Tuning a helical minibinder against phosphate propanoyltransferase

The target, phosphate propanoyltransferase: MSQEILVSKITQEIISYINRVPVPVTVSNRHIHLSKEAKEILFGGKPLTVKKYLGQPGQFAAEEVVKIIGPKGQFDAVRVVGPERKKCQVELSISDCYHLGINPIVRDSGKHEGTPGVLVIGPKGFIKMEEGVIVAQRHIHMTPEDAEKYGVKDLQLVRIRFDSGPRRGILGDVLIRVDEQFALECHLDVEEANALGIKNNDVVYMEIGGI

The starting binder, 94 residues long: NKKLEKIVRERDKIIYSITEFLYKYSKKTSKQVRKDIKKTKKDLKNGGSPDGKKTKKDLEEELEYLEERLEIREENMEKREKILAKLERRKRFQ

Backbone model:
Amino acid sequence: MSQEILVSKITQEIISYINRVPVPVTVSNRHIHLSKEAKEILFGGKPLTVKKYLGQPGQFAAEEVVKIIGPKGQFDAVRVVGPERKKCQVELSISDCYHLGINPIVRDSGKHEGTPGVLVIGPKGFIKMEEGVIVAQRHIHMTPEDAEKYGVKDLQLVRIRFDSGPRRGILGDVLIRVDEQFALECHLDVEEANALGIKNNDVVYMEIGGI
Amino acid sequence: NKKLEKIVRERDKIIYSITEFLYKYSKKTSKQVRKDIKKTKKDLKNGGSPDGKKTKKDLEEELEYLEERLEIREENMEKREKILAKLERRKRFQ
């Protein structure tokens, strides 16, 4: 019996181990994605200047920044992230939303119905966004190959685990996003990262089910 | 991240080897547990062990122990089969 109990415990440890998949983390600060039209208005048709390439293929932080103004406050230098997209989207923390005087709404990228807007000021002009300010749903980007490899599906909710340091924890409601153009990477905002003591480029463990 | 992928790949190889060993061990030894169950049931039917050293109560306790032991082994073998299949699936994407 003690031999079977030990072997069972070893089997459970193996299951736990293989069901925790290491994923690198990018910690996102305040930033804005621009439409081509918005870029023209804000910057006068100048191409965005690459400051730094990001973990997702083709994505970059631009040298360009914008001012964002809400009912109760503003941010003077919000990073533009390129390349251009179909619609503008501002990604803020919950605290940033309260600073601006807008209602924080957690959303998956591109889901703008019912979200607040802000005024955006560039060097050549301004735009008024009627919607598109989100608190980004925490998520993991991966390829269809990654999804099949780990037995997860697009739009599935999973948990991540961070077991290092003095603020160890687990976050649920982590959205799986699958696209051939992605790379395996977990995206958290500054507040989520601070809650667990996670720094940019740390590794979290995606918990998958099964066995 | 190629460094992280390499670490995972090497760890999965080790886990596969350990799981395969435990699976083969359980399969081999389950045969003996089944033989012991058969013998204990025979001794119970005969009213005690042939040497007279084990009572009916002793044999009933032994049978319960052996049957629980076999159940645990079979459950673990199923889990190990699934673990091996899962790791083989991951290997296809390397």

The site ran along the target's N-terminal helix and took in the following strand around P22, a helix around K149 and the tail ending in I211. The binder met it with two helices, the first offering L4, V8, R11 and I15, and the second a long face from Y65 to F93. Every structure and outcome here came from computation, not from measurement. Each mutant was built on the best design so far, the current lead, and compared with it.

I15S with R90W was evaluated for binding, and the predicted call was favorable. On the binder's second helix, R90 had lain against target K149 and Y150 and hydrogen bonded to the backbone of target I18. W90 packed against all three plus I208, and bonded to the K149 backbone instead. On the first helix, S15 only grazed the target Y17 that isoleucine had leaned on. A broad ring plausibly suited the largely nonpolar patch around position 90, though this mutant could not divide the credit. Both mutations were carried forward.

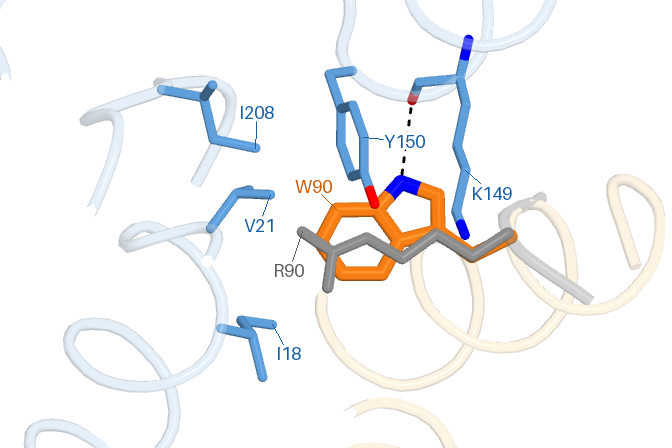
R90W beside target I18, V21, K149, Y150 and I208, with the old side chain gray, the new one orange and target residues blue. Dashes in these pictures mark polar contacts in a single prediction; the text goes by what most predictions agree on, which may be fewer bonds.

Our model estimated that L22R with R80E greatly diminished binding. Binder L22, on the first helix, had touched target V7 and I10, while R80, on the second, had hydrogen bonded to target T11. The mutant could not be placed with confidence. Putting a charge against nonpolar side chains may have been costly, as may reversing the charge beside T11.

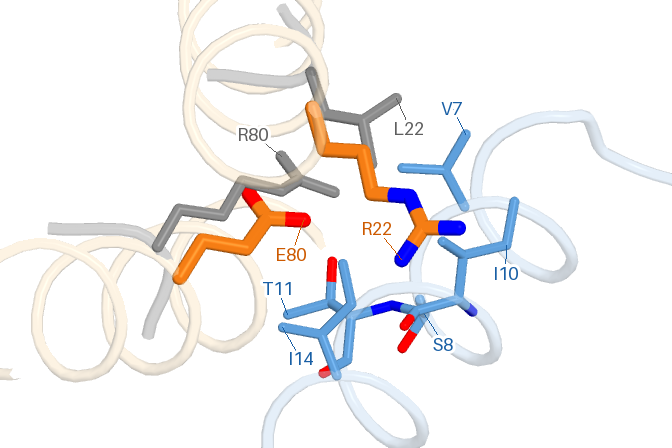
L22R and R80E overlaid on the earlier pose, with target V7, S8, I10, T11 and I14.

For Y65D with E81D, predicted binding improved. Neither second-helix position had a steady target contact in the current lead, and afterward D65 merely brushed target M1. Elsewhere, binder Y25 gained a hydrogen bond to target Q3, and binder R69 and I72 settled against M1. The mutated residues' own contacts did not explain the gain, but the pair became part of the lead.

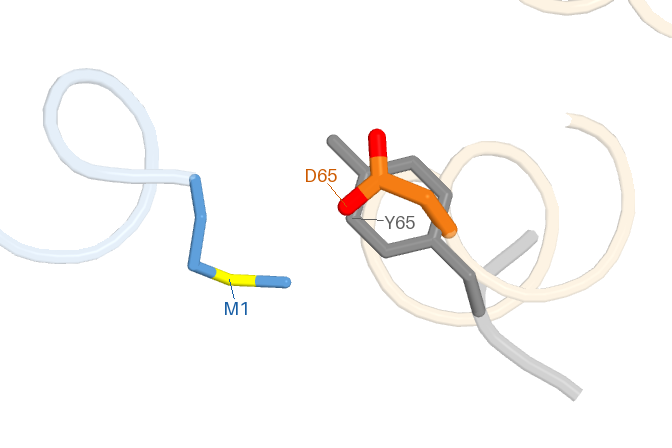
Y65D beside target M1.

The computed outcome of L4A with L22K was a strongly destabilized complex, with no reliable pose. Binder L4, near the start of the first helix, had rested on target P22, V23, P24 and V203, and binder L22 on target I10. Alanine probably covered too little of the first patch, and lysine brought a charge to the second. Either could have been responsible.

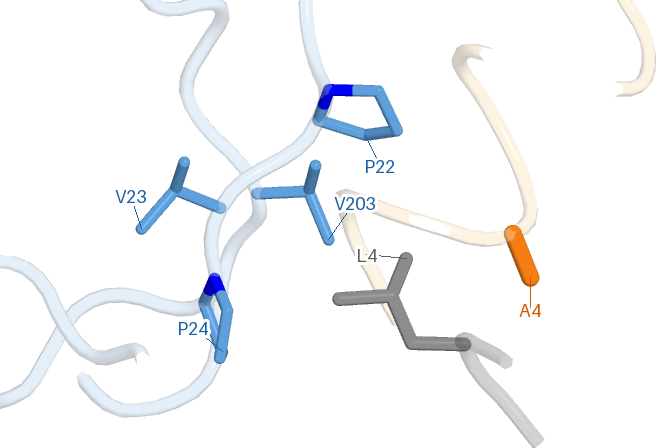
L4A overlaid on the earlier pose, with target P22, V23, P24 and V203.

With R11L and K86S, predicted binding deteriorated sharply relative to the current lead. Binder R11 had hydrogen bonded to the backbone of target Y17, I18 and R20, where the N-terminal helix ends. Binder K86 had bonded to target N19 and the G209 backbone while lying along I211. Leucine's side chain cannot donate hydrogen bonds and serine has little reach, which may be why the model found no convincing arrangement.

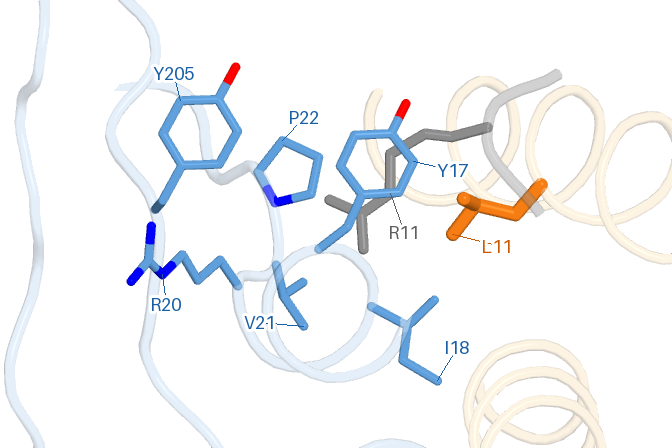
R11L overlaid on the earlier pose, with target Y17, I18, R20, V21, P22 and Y205.

L4I with F93M was assessed next, and the predicted call was strongly unfavorable. Binder I4 touched the same target residues as leucine had. At the end of the second helix, M93 kept target E148 and K149 but lost the E145 contact made by phenylalanine. The hydrogen bonds from binder R80 to target T11 and binder K86 to target G209 also disappeared. Altered shapes at the binder's ends may have shifted how it sat.

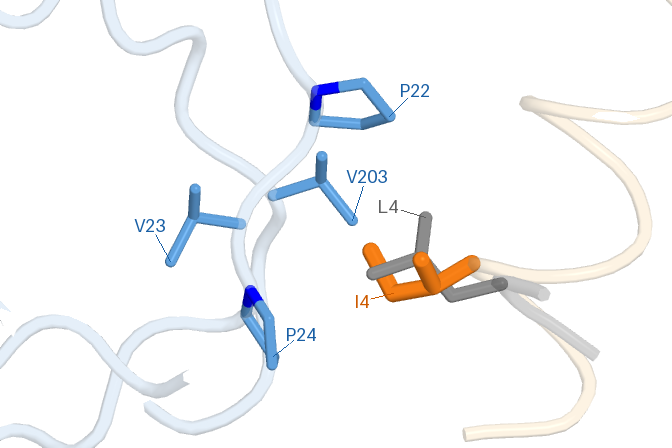
L4I against target P22, V23, P24 and V203.

Our model estimated that K86H alone greatly weakened binding, and it gave no trustworthy pose. Lysine at this second-helix position had offered a flexible stem to target I211 and a charged tip to N19 and the G209 backbone. Histidine is shorter, stiffer and usually neutral, so it probably could not do both jobs. This mutant isolated position 86 as sensitive.

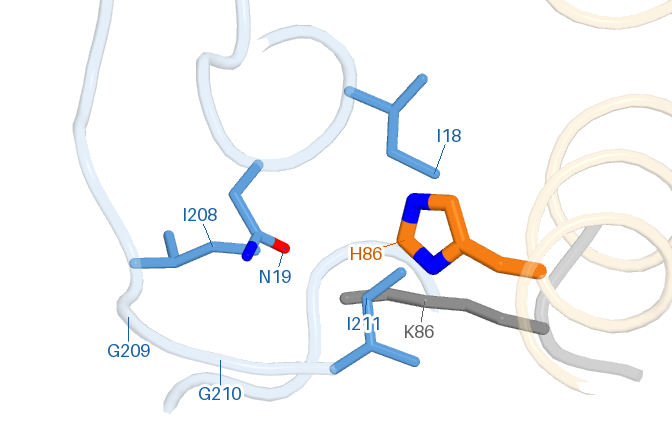
K86H with target I18, N19, I208, G209, G210 and I211.

For I72L, predicted binding worsened by a wide margin. On the binder's second helix, isoleucine had packed against target M1 and E4. Leucine kept only E4, and binder E68 also lost M1. The two side chains differ only in branching, so shape may have mattered, though the contact changes were small for such a large drop.

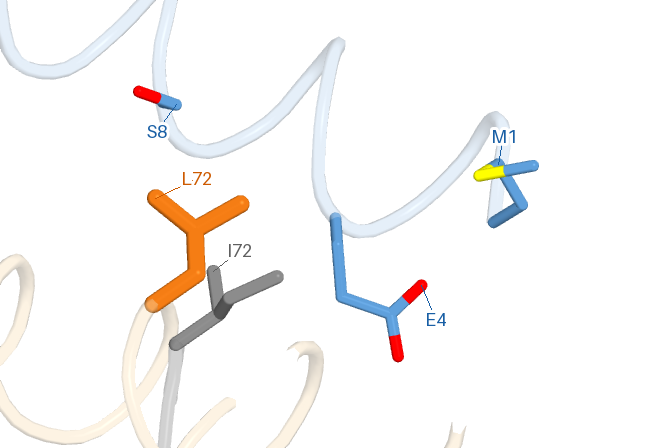
I72L beside target M1, E4 and S8.

The modelled outcome of I18L was a less stable complex. This first-helix binder residue touched target I14 both before and after. Farther away, binder Y25 gained target V7, while binder E68, R69 and I72 all let go of M1. The local contact did not account for the result, and the lead kept its isoleucine.

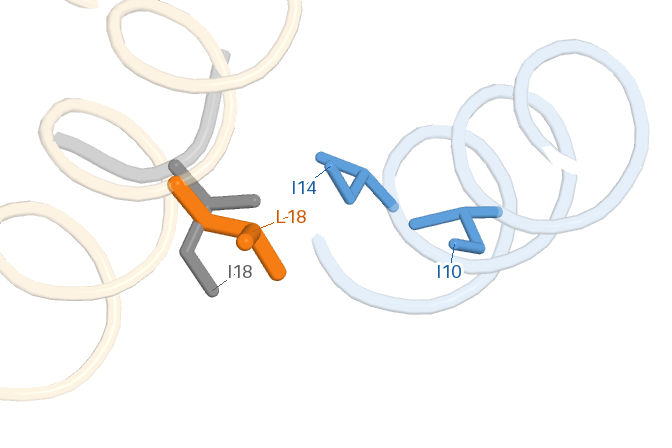
Binder mutation I18L beside target I10 and I14.

With I72Q, predicted binding fell far below that of the current lead, and the binder's position became uncertain. The mutation put a flexible polar amide where isoleucine had met target M1 and E4. Taken with the leucine result, this suggested that a compact, beta-branched nonpolar side chain fitted best here.

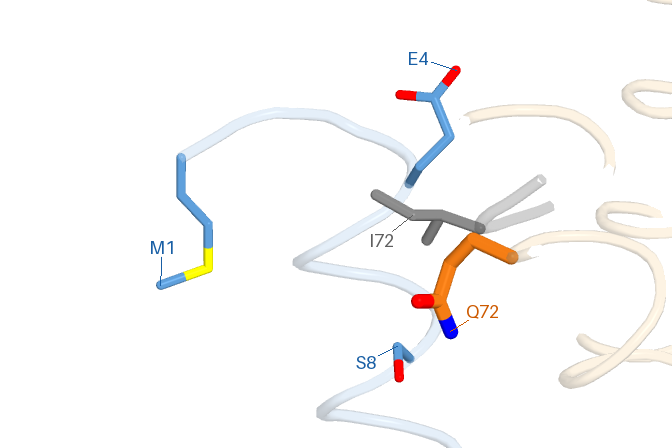
I72Q overlaid on the earlier pose, with target M1, E4 and S8.

L4M with I83A was evaluated, and the computed call was strongly unfavorable, with no dependable pose. Binder I83, on the second helix, had sat among target I14, I15, I18 and I211, and alanine would likely leave a gap in that hydrophobic cluster. Methionine also replaced the branched leucine on the target's P22 strand, so the loss could not be assigned to one mutation.

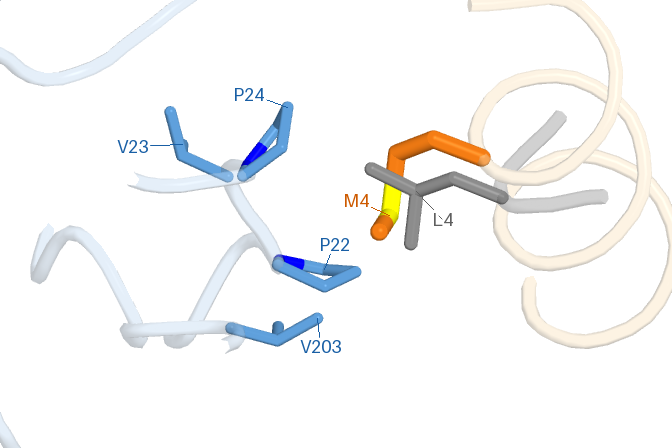
L4M overlaid on the earlier pose, with target P22, V23, P24 and V203.

Our model estimated that R80N boosted binding. Asparagine kept arginine's hydrogen bond to target T11 with a shorter, neutral side chain. Binder L22 and Y25 gained contact with target V7, and binder N76 bonded to the target E4 backbone, suggesting a closer fit along the helix. Binder E68, R69 and I72 lost M1, so those losses alone were unlikely to explain the earlier setbacks. R80N joined the lead.

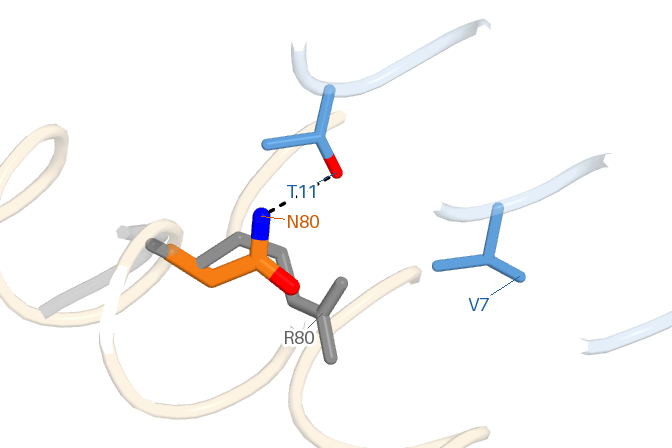
R80N beside target V7 and T11.

For L4F with F93R, predicted binding worsened. Binder F4 reached the same target residues as leucine, although binder V8 lost target P22. R93 formed a salt bridge with target E148 but gave up the ring's packing on E145 and K149. The new charge pair apparently did not make up for the lost packing or the extra bulk at position 4.

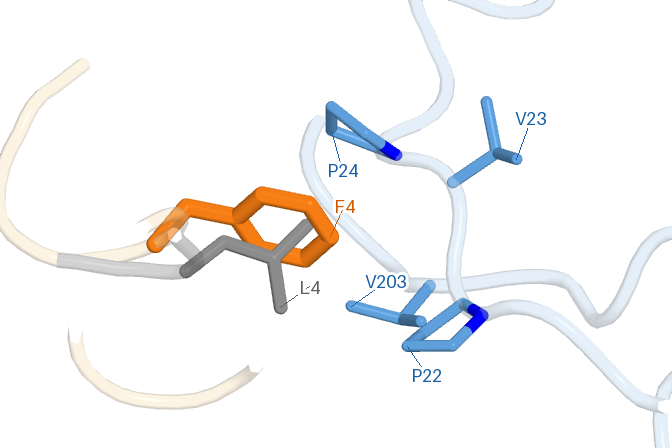
L4F against target P22, V23, P24 and V203.

The predicted outcome of R89V with W90Q was a much less stable complex. Binder R89 had hydrogen bonded to the target K149 backbone, whereas valine scarcely reached E148. Q90 still touched K149 but lost tryptophan's bond to it and its contacts with target I18, Y150 and I208. Binder L4 also slipped off target V23 and P24. Both replacements seemed too small to hold this end of the site.

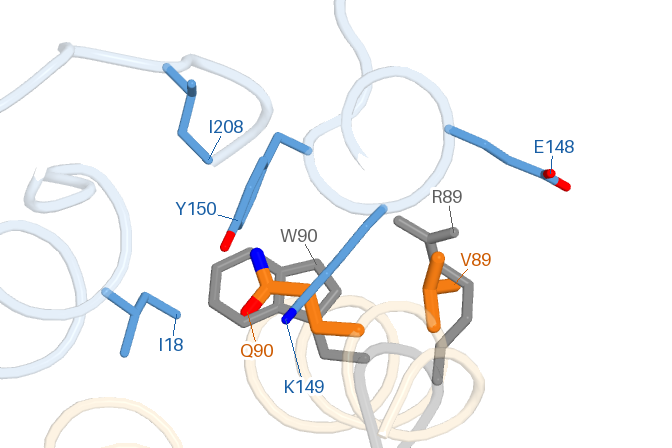
W90Q and R89V with target I18, E148, K149, Y150 and I208.

With R69K and I72Y, predicted binding deteriorated. Binder R69 had formed a salt bridge with target E4, which lysine hardly reached despite carrying the same charge. Y72 still packed on E4, but binder N76 traded its contacts with target E4, V7 and S8 for a hydrogen bond to T11. The shorter reach at 69 or the bulk at 72 may have disturbed the pairing of the helices.

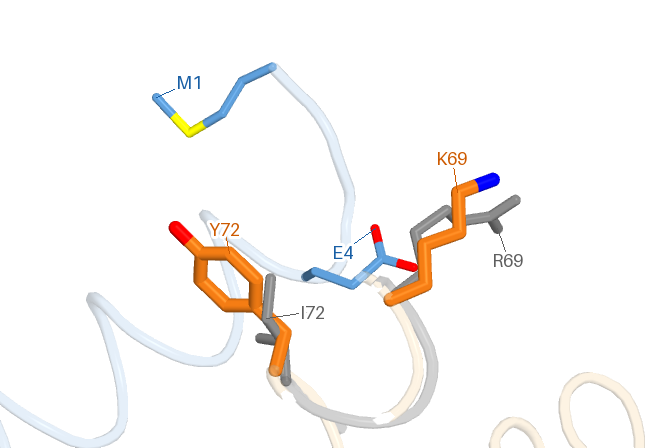
I72Y and R69K beside target M1 and E4.

W90A was evaluated on its own, and the predicted call was strongly unfavorable. Alanine made no lasting contact where tryptophan had spanned target I18, K149, Y150 and I208. Binder R89 lost its bond to the K149 backbone, and binder L4 again left target V23 and P24. The tryptophan therefore seemed to steady its neighbors as well as fill its own patch.

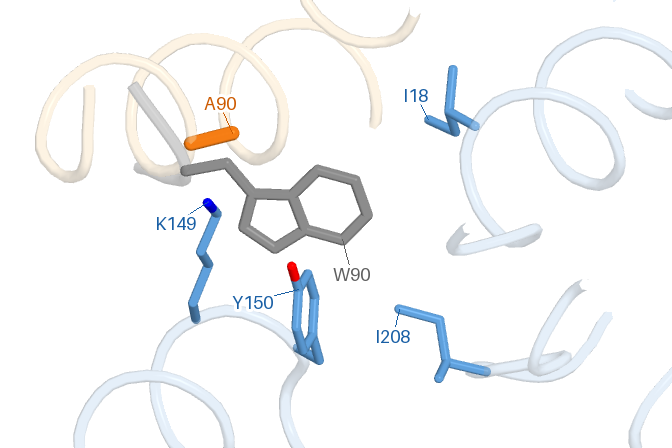
W90A with target I18, K149, Y150 and I208.

The best design carried I15S, Y65D, R80N, E81D and R90W. It was predicted to bind far better than the starting design, with a confidently modelled interface.

Its sequence: NKKLEKIVRERDKISYSITEFLYKYSKKTSKQVRKDIKKTKKDLKNGGSPDGKKTKKDLEEELEDLEERLEIREENMEKNDKILAKLERWKRFQ

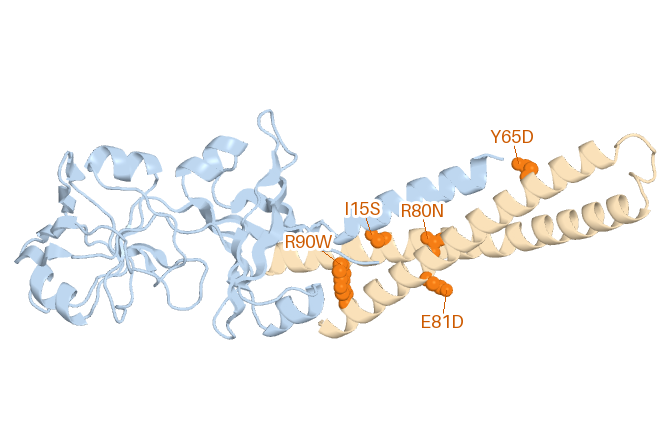
The final complex, with the target pale blue, the binder pale orange and side chains that differ from the start shown as orange spheres.

The predictions favored a binder with well-fitted hydrophobic side chains along the target's N-terminal helix and polar groups of the right reach around them. Single mutations gave the clearest guidance: a large aromatic at binder position 90 for target I18, K149, Y150 and I208, lysine at 86 for target N19 and the tail, and a short neutral hydrogen bonder at 80 for target T11. Isoleucine was preferred over leucine at binder positions 18 and 72, facing target I14 and E4 respectively.

Paired mutations gave weaker support for binder L4 on the target's P22 strand, L22 against target V7 and I10, I83 in the cluster around target I14 and I15, and F93 on the K149 helix. The same went for the binder's arginines, R11 and R89 at the target backbone and R69 at target E4. The predictions argued against shrinking the hydrophobic anchors, putting charges on nonpolar patches, shortening the long hydrogen bond donors at 11, 86 and 89, and assuming that a similar side chain would fit equally well.